# An antibody Fv against a bacterial anti-sigma factor antagonist

Let us begin with the surface the binder covered: a mixed patch of helix and loop, part hydrophobic and part polar, on a bacterial anti-sigma factor antagonist.

The target: MALKMTNREVDGVSVVALDGRIVLGEESNALREKVKGLISAGKKKIVLNMDNVTFIDSAGLGTLVAAHHSAKSQGAGLRLCHLGSKFQEVLQITKLMTVFDVYNTEAEAVASFSK

The starting Fv: VH: QVQLQQSGPGLVKPSQTLSLTCAISGDSVGADGSANNWIRQSPSRGLEWLGRILYFFRWRNDYALSVKSRITINPDTSKNQFSLQLNSVTPEDTAVYYCARLLLNIESRQEIWGQGTLVTVSS VL: DIQMTQSPSSLSASVGDRVTITCRASQTVSSSLAWYQQKPGKAPKLLIYAADNLESGVPSRFSGSGSGTDFTLTISSLQPEDFATYYCQQRYNYYTFGQGTKVEIK

Computed backbone of the complex, before any changes:
Amino acid sequence: MALKMTNREVDGVSVVALDGRIVLGEESNALREKVKGLISAGKKKIVLNMDNVTFIDSAGLGTLVAAHHSAKSQGAGLRLCHLGSKFQEVLQITKLMTVFDVYNTEAEAVASFSK
Amino acid sequence: QVQLQQSGPGLVKPSQTLSLTCAISGDSVGADGSANNWIRQSPSRGLEWLGRILYFFRWRNDYALSVKSRITINPDTSKNQFSLQLNSVTPEDTAVYYCARLLLNIESRQEIWGQGTLVTVSS
Amino acid sequence: DIQMTQSPSSLSASVGDRVTITCRASQTVSSSLAWYQQKPGKAPKLLIYAADNLESGVPSRFSGSGSGTDFTLTISSLQPEDFATYYCQQRYNYYTFGQGTKVEIK
């Protein structure tokens, strides 16, 4: 599996550092289950740190969209941070930039839950 | 290694349709996260983006407003190509036409351009 | 329509000089700005993407800066192979190119 996920707690926020590829198959399934598992464990404030994401296909993007909506429907929040320039371009081309709550830094994403 | 090879006529009569083809080797035209573009260059207009086609969940087209009423860009997955059709051309459409493939994925950093095709619109 | 205006239209410089080219957008393009180099008879070549990221294989003497509406391409020490025309391109809303800056080496 070409995706590594590392969990941390920061000021009551679950931060998942994503490293590698978010693609069709095991990687997308694992990401889906990670978010679902955090919500099931009562974690309502989730940040995905994208700093080390090197590749995302349409299935991976769809998984992120589904995770965002799933979190929102269960009273949880999902934030993305540290998007690379090419991933930002993908969001603009697909018109999905406004779907996600996106932040430049992890600190800003974590702080967004304190408003 | 990904390469783009352009083909099509270099002379087109006014009011006819300009048609060009860009063949892709080393990757699929429908490769996820790839955008296939047409750009032209002339002394009077400089570099001008015309439009693109890409596959992301489904085939998607975007066209520059200036040519939107006259342009069509299509994929051909069986030949691994994408095309440009520009209807009702005038001499102002005379330019060097480029195809360009922009990979949207972080792992692939190299933007690839075709060699260019001079298309002259003249009687 | 986002208009891109480059300055200057042309310049002459000596090998080793620091060269600065500017690009202004008619409205914000955030950091979605690319720089291209074009030599006669060739397709444009991407140098810089997302305002300040160096494309693979491009010499480190090239750098980009800016955000919003004002952007700069800098060549820290001009080399003989750097004579070319340089274009900025916004990628914020579709794509629009600047009119170009021709760099001539004395």

All structures and binding outcomes here were computed, and none was checked by experiment. Binder residues are marked VH or VL and numbered sequentially along each chain; unmarked residues belong to the target. Each trial was built on, and compared with, the best design so far, which we will call the reference.

## Around Gln88 and Ile93

Trial 1 made VL Ser32→Ile in CDR-L1. The starting design had no reliable pose, so the serine's contacts were unknown. The substitution was predicted to improve binding and entered the reference. The isoleucine only grazed Gln88, which hardly explained the gain.

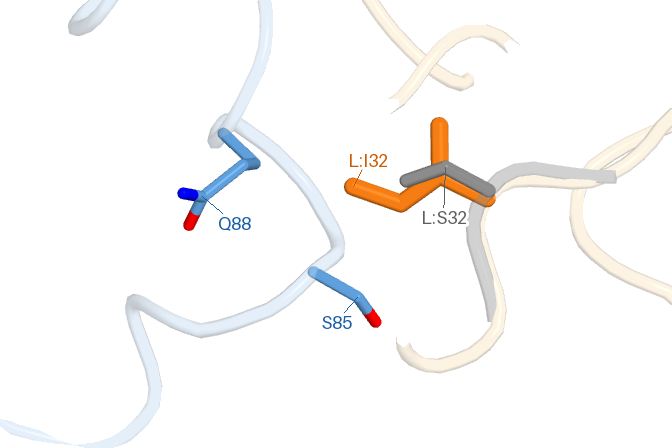
VL Ser32→Ile near Ser85 and Gln88, with the old side chain gray, the new one orange and target residues blue. The close-ups each come from a single predicted structure, whose polar contacts are dashed; the text follows the consensus of the predictions, so the two can differ.

Trial 2 combined VH Arg52→Lys, VH Leu104→Met and VL Tyr92→Ser. Both VH residues had rested against Ile93, while the tyrosine made a backbone hydrogen bond with Gln92. Computed binding went down, and no dependable pose remained. Disturbing both partners of Ile93 may have loosened that spot.

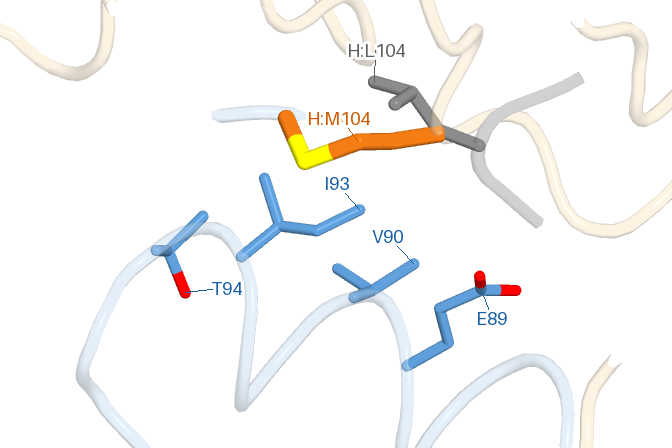
VH Leu104→Met beside Glu89, Val90, Ile93 and Thr94.

## The Ser58 and Leu61 patch and its neighbors

Trial 3 paired VH Phe56→His with VH Glu107→Thr. The phenylalanine, in CDR-H2, had lain against Ser58, Leu61, Val90 and Thr94; the glutamate, in CDR-H3, had formed a salt bridge with Arg21 and touched Phe55. The calculation strongly disfavored the pair, leaving the pose uncertain. A more polar ring on a largely hydrophobic patch and a missing charge were both plausible causes.

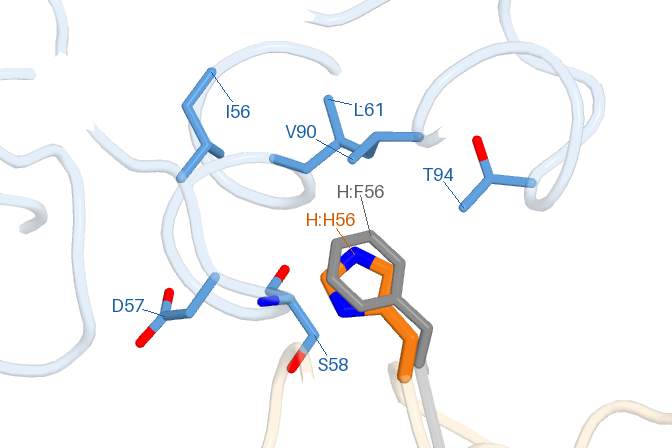
VH Phe56→His overlaid near Ser58, Leu61, Val90 and Thr94.

Trial 4 brought VH Asp32→Tyr, VH Glu107→Ile and VL Arg91→Tyr. The aspartate had hydrogen-bonded to the side chain and backbone of Ser58, despite sitting against the like-charged Asp57. The glutamate had held Arg21, and the arginine had brushed Glu89 and Gln92. Predicted binding fell sharply, with no settled pose. Bulky, uncharged replacements probably could not reproduce the polar contacts.

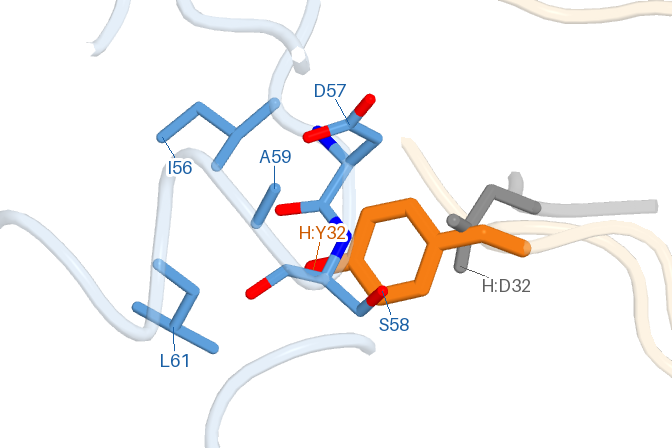
VH Asp32→Tyr overlaid near Asp57, Ser58 and Leu61.

Trial 5 made VH Phe56→Ala alone, removing the ring that covered Ser58, Leu61, Val90 and Thr94. By the model, this design was far less likely to bind, and it had no trustworthy pose. A methyl group presumably left too much of the patch bare.

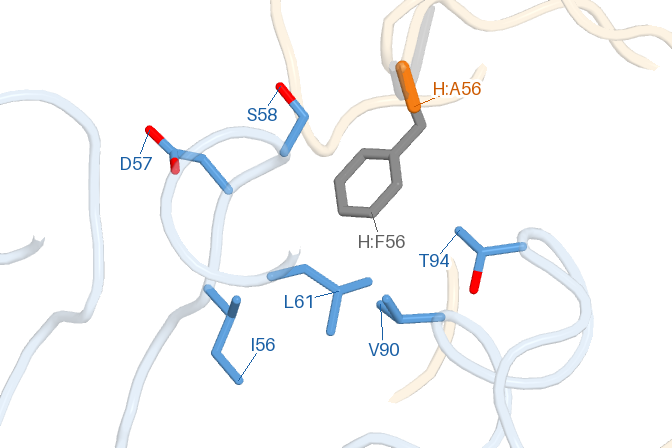
VH Phe56→Ala overlaid near Ser58, Leu61, Val90 and Thr94.

Trial 6 took the same VH Phe56→Ala together with VH Gly33→Leu and VL Ser31→Val. Unlike the phenylalanine, neither the glycine nor the serine had made lasting contact. The calculation strongly favored this combination, and it became the reference.

VH Ala56 only skimmed Ser58, but VH Leu33 now lay against Asp57, Ser58 and Leu61. VL Val31 met Ser85 and Gln88, VL Ala50 reached Ser85 and Glu89, and VH Asp62 gained a salt bridge with Lys95. Why was the alanine tolerable now? Most likely the leucine covered part of the same patch from CDR-H1, though its share of the gain could not be separated from the valine's.

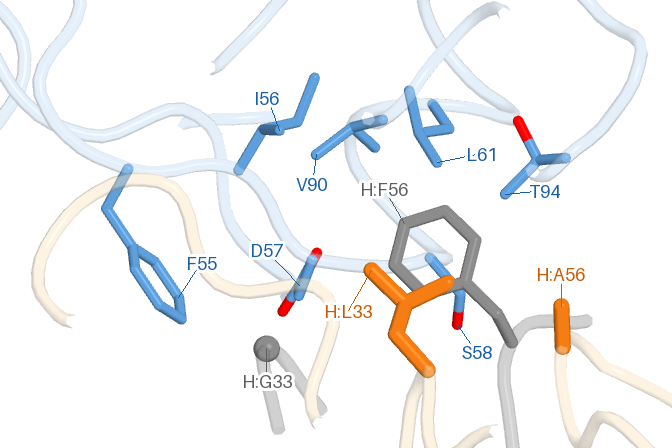
VH Phe56→Ala and VH Gly33→Leu around Asp57, Ser58, Leu61 and Thr94.

Trial 7 tested VH Leu33→Ile, VH Glu107→Asp and VL Tyr95→Arg. The old residues had, respectively, covered Asp57, Ser58 and Leu61, engaged Arg21 and Phe55, and grazed Ile93. The set was predicted to impair binding. The isoleucine lost Asp57, the shorter acid lost Arg21, and the arginine still only grazed Ile93. VH Asp32 also gave up its hydrogen bonds to Ser58, and VH Arg60 approached the like-charged Lys95. Even conservative swaps apparently upset the polar geometry.

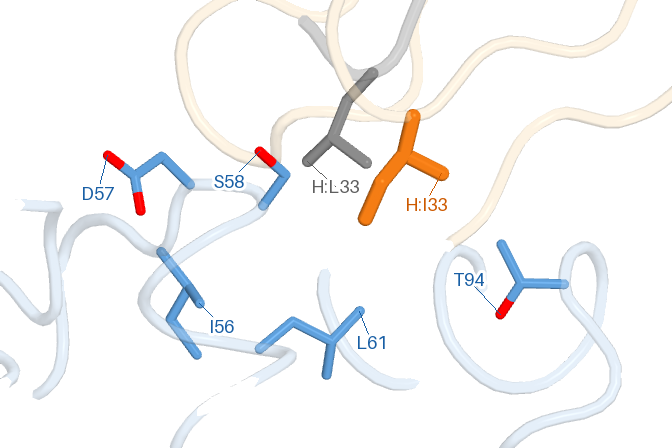
VH Leu33→Ile beside Asp57, Ser58 and Leu61.

Trial 8 involved VH Asp32→Glu, VH Leu104→Asn and VL Val31→Thr, at positions that had contacted Ser58, Ile93, and Ser85 with Gln88, respectively. Computed binding dropped steeply. The glutamate still bonded to Ser58 but no longer to its backbone, the asparagine left Ile93 and barely reached Glu89, and the threonine made no stable contact. Turning hydrophobic side chains polar probably cost packing on both chains.

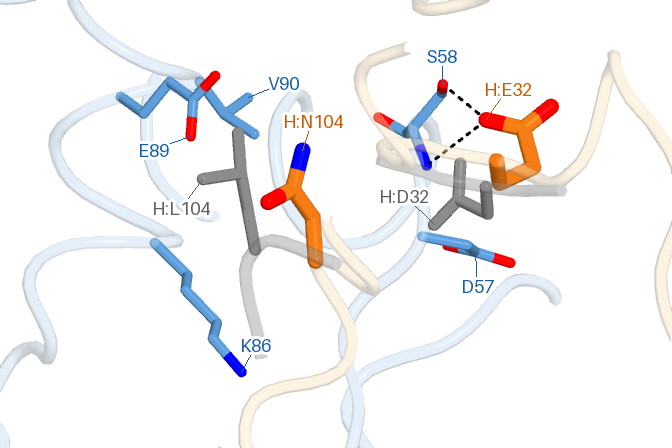
VH Asp32→Glu and VH Leu104→Asn near Asp57, Ser58, Glu89 and Val90.

Trial 9 made VH Leu33→Arg, VH Asn105→Asp and VL Arg91→Ile. The leucine had covered Asp57, Ser58 and Leu61, and the asparagine had touched Phe55. The arginine by now formed a salt bridge with Glu89 and leaned on Ile93. The variant was heavily disfavored by the calculation and could not be placed with confidence. Putting a charge beside Leu61 and removing the partner of Glu89 were both reasonable suspects.

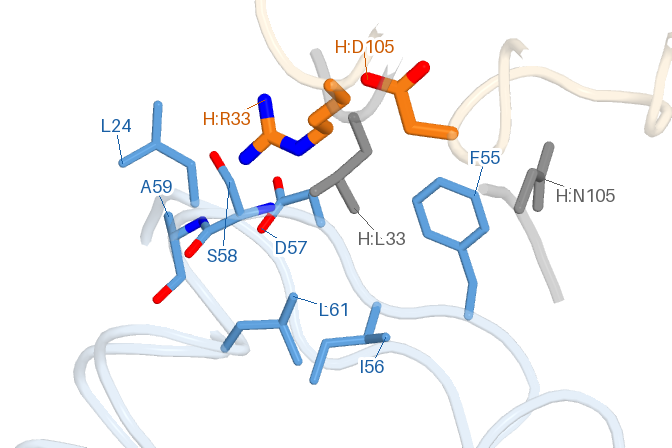
VH Leu33→Arg and VH Asn105→Asp overlaid near Phe55, Asp57, Ser58 and Leu61.

## CDR-L2 and the Ser85 helix

Trial 10 introduced VL Ala50→Pro, VL Asp52→Ser and VL Tyr92→Met. The alanine had sat against Ser85 and Glu89, the aspartate had skimmed Ser85, and the tyrosine had met Gln92 through packing and a backbone hydrogen bond. These were predicted to impair binding severely.

The proline barely reached Ser85 and Lys86, the serine lost contact, and the methionine kept only the packing. VL Tyr49 gained a hydrogen bond to Glu89, but VL Ile32 came away from Gln88, Glu89 and Gln92. The light chain seemed to have shifted off the helix, perhaps because proline reshaped the loop.

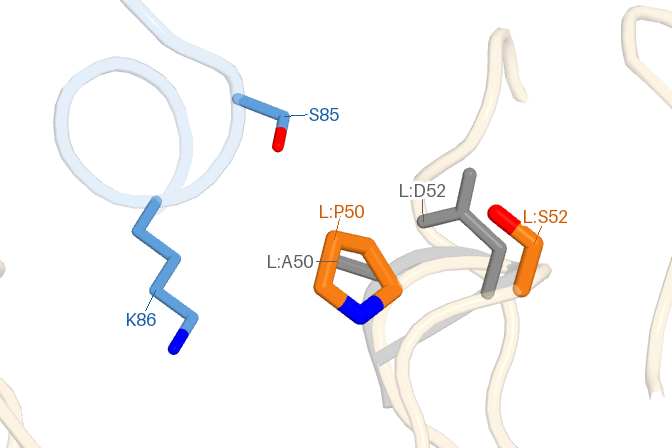
VL Ala50→Pro and VL Asp52→Ser near Ser85 and Lys86.

Trial 11 joined VH Asp32→Asn, VH Phe57→Asp and VL Asn53→Leu. The aspartate had bonded to Ser58, the phenylalanine had rested on Ser58 and Gly62, and the asparagine had hydrogen-bonded to Ser85 while touching Lys86. The model rated the result much less likely to bind.

VH Asn32 preserved the Ser58 bonds, but VH Asp57 made no lasting contact and VL Leu53 kept only Lys86. VH Arg60 also lost a hydrogen bond to the Thr94 backbone, and VL Ala50 left Glu89. The missing Ser85 bond, or a new acid near an already acidic region, may have been responsible.

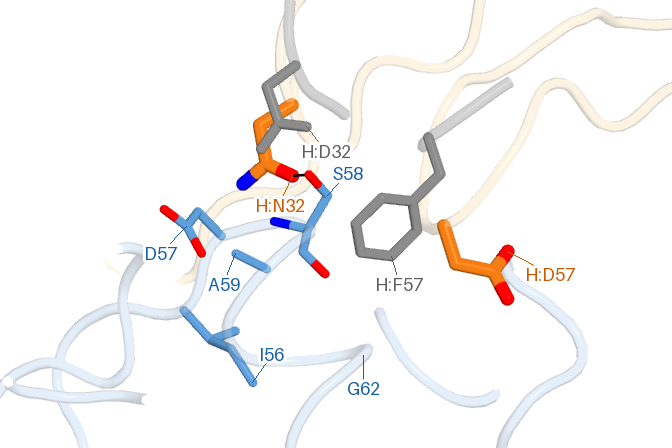
VH Asp32→Asn and VH Phe57→Asp near Asp57, Ser58 and Gly62.

## The Phe55 loop and the rim

Trial 12 coupled VH Phe57→Gly with VH Ile106→Leu. The ring had contacted Ser58 and Gly62, and the isoleucine had nestled among Thr54, Phe55, Lys86 and Phe87. Computed binding went up, and both substitutions were carried forward. The glycine only brushed Ser58, while the leucine kept the old partners and added Ile56. Leucine branches farther from the backbone and may have fitted better. The ring was dispensable here, so its removal alone probably did not explain trial 11.

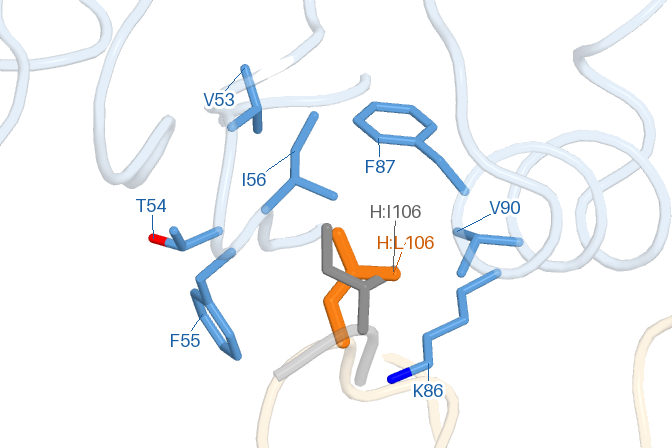
VH Ile106→Leu among Thr54, Phe55, Ile56, Lys86 and Phe87.

Trial 13 made VL Ser30→Asn, VL Glu55→Leu and VL Tyr94→Leu. The serine had grazed Gln88 and the tyrosine Lys95, while the glutamate had no steady partner. The calculation favored the trio, which joined the reference. None of the new residues held a contact, but VH Leu106 reached Val53 and VH Arg109 hydrogen-bonded to the Lys86 backbone. The benefit appeared indirect, and its cause stayed unclear.

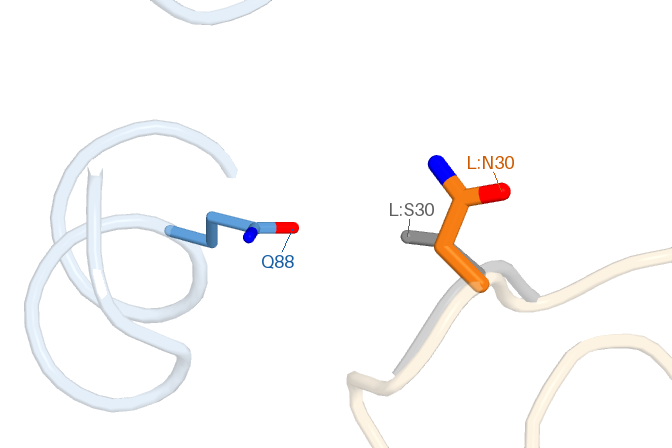
VL Ser30→Asn near Gln88.

Trial 14 combined VH Arg58→Ser, at a position without stable contact, and VH Asn105→Asp, where the asparagine touched Phe55. Predicted binding was essentially unchanged, so the reference stayed. The serine remained free and the aspartate kept Phe55. VH Glu107 traded Arg21 and Phe55 for Thr54 and a salt bridge with Lys86, apparently an even exchange. This also suggested that VH Asn105→Asp was not the main problem in trial 9.

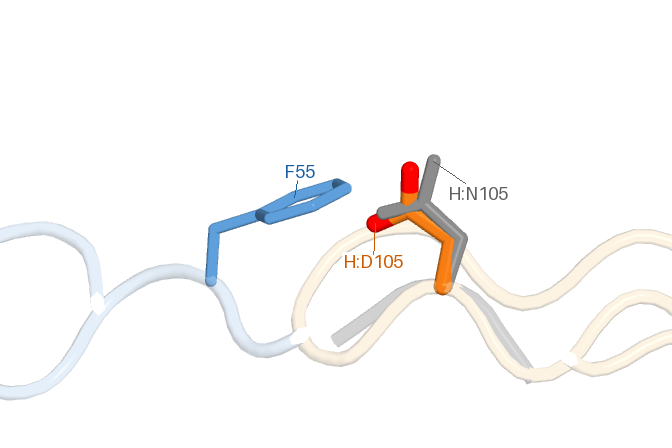
VH Asn105→Asp beside Phe55.

## What this surface wants

The best design overall came from trial 13, with substitutions retained from trials 1, 6 and 12. It had a confidently modelled interface and was predicted to bind far better than the start.

Its sequence: VH: QVQLQQSGPGLVKPSQTLSLTCAISGDSVGADLSANNWIRQSPSRGLEWLGRILYAGRWRNDYALSVKSRITINPDTSKNQFSLQLNSVTPEDTAVYYCARLLLNLESRQEIWGQGTLVTVSS VL: DIQMTQSPSSLSASVGDRVTITCRASQTVNVILAWYQQKPGKAPKLLIYAADNLLSGVPSRFSGSGSGTDFTLTISSLQPEDFATYYCQQRYNLYTFGQGTKVEIK

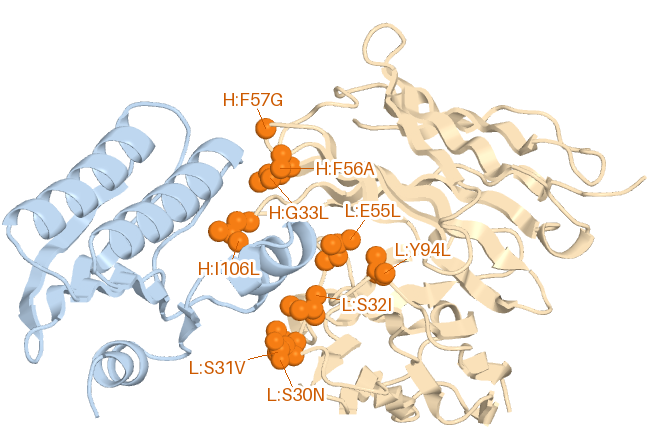
The final complex, with the target pale blue, the binder pale orange and side chains that differ from the start as orange spheres.

The predictions favored hydrophobic cover in several places: VH Leu33 over Ser58 and Leu61, VH Leu106 between Phe55 and Phe87, and VH Leu104 on Ile93, alongside VH Arg52. Along the Ser85 to Gln92 stretch, they favored the compact nonpolar VL Val31, VL Ile32 and VL Ala50.

Around these, the preferred design had polar partners of suitable reach. VH Asp32 bonded to Ser58, VL Asn53 to Ser85 and VL Tyr92, through a backbone bond, to Gln92. VH Glu107 paired with Arg21, VH Asp62 with Lys95, and both VL Arg91 and VH Arg109 with Glu89.

The calculations argued against leaving Leu61 uncovered, making the hydrophobic contacts polar or charged, removing salt-bridge partners, and placing proline at VL 50. Most of those warnings came from combined substitutions, so they remain inferences. VH 56 showed why context matters: alanine was disfavored there alone, yet belonged to the best design once other residues covered the surface.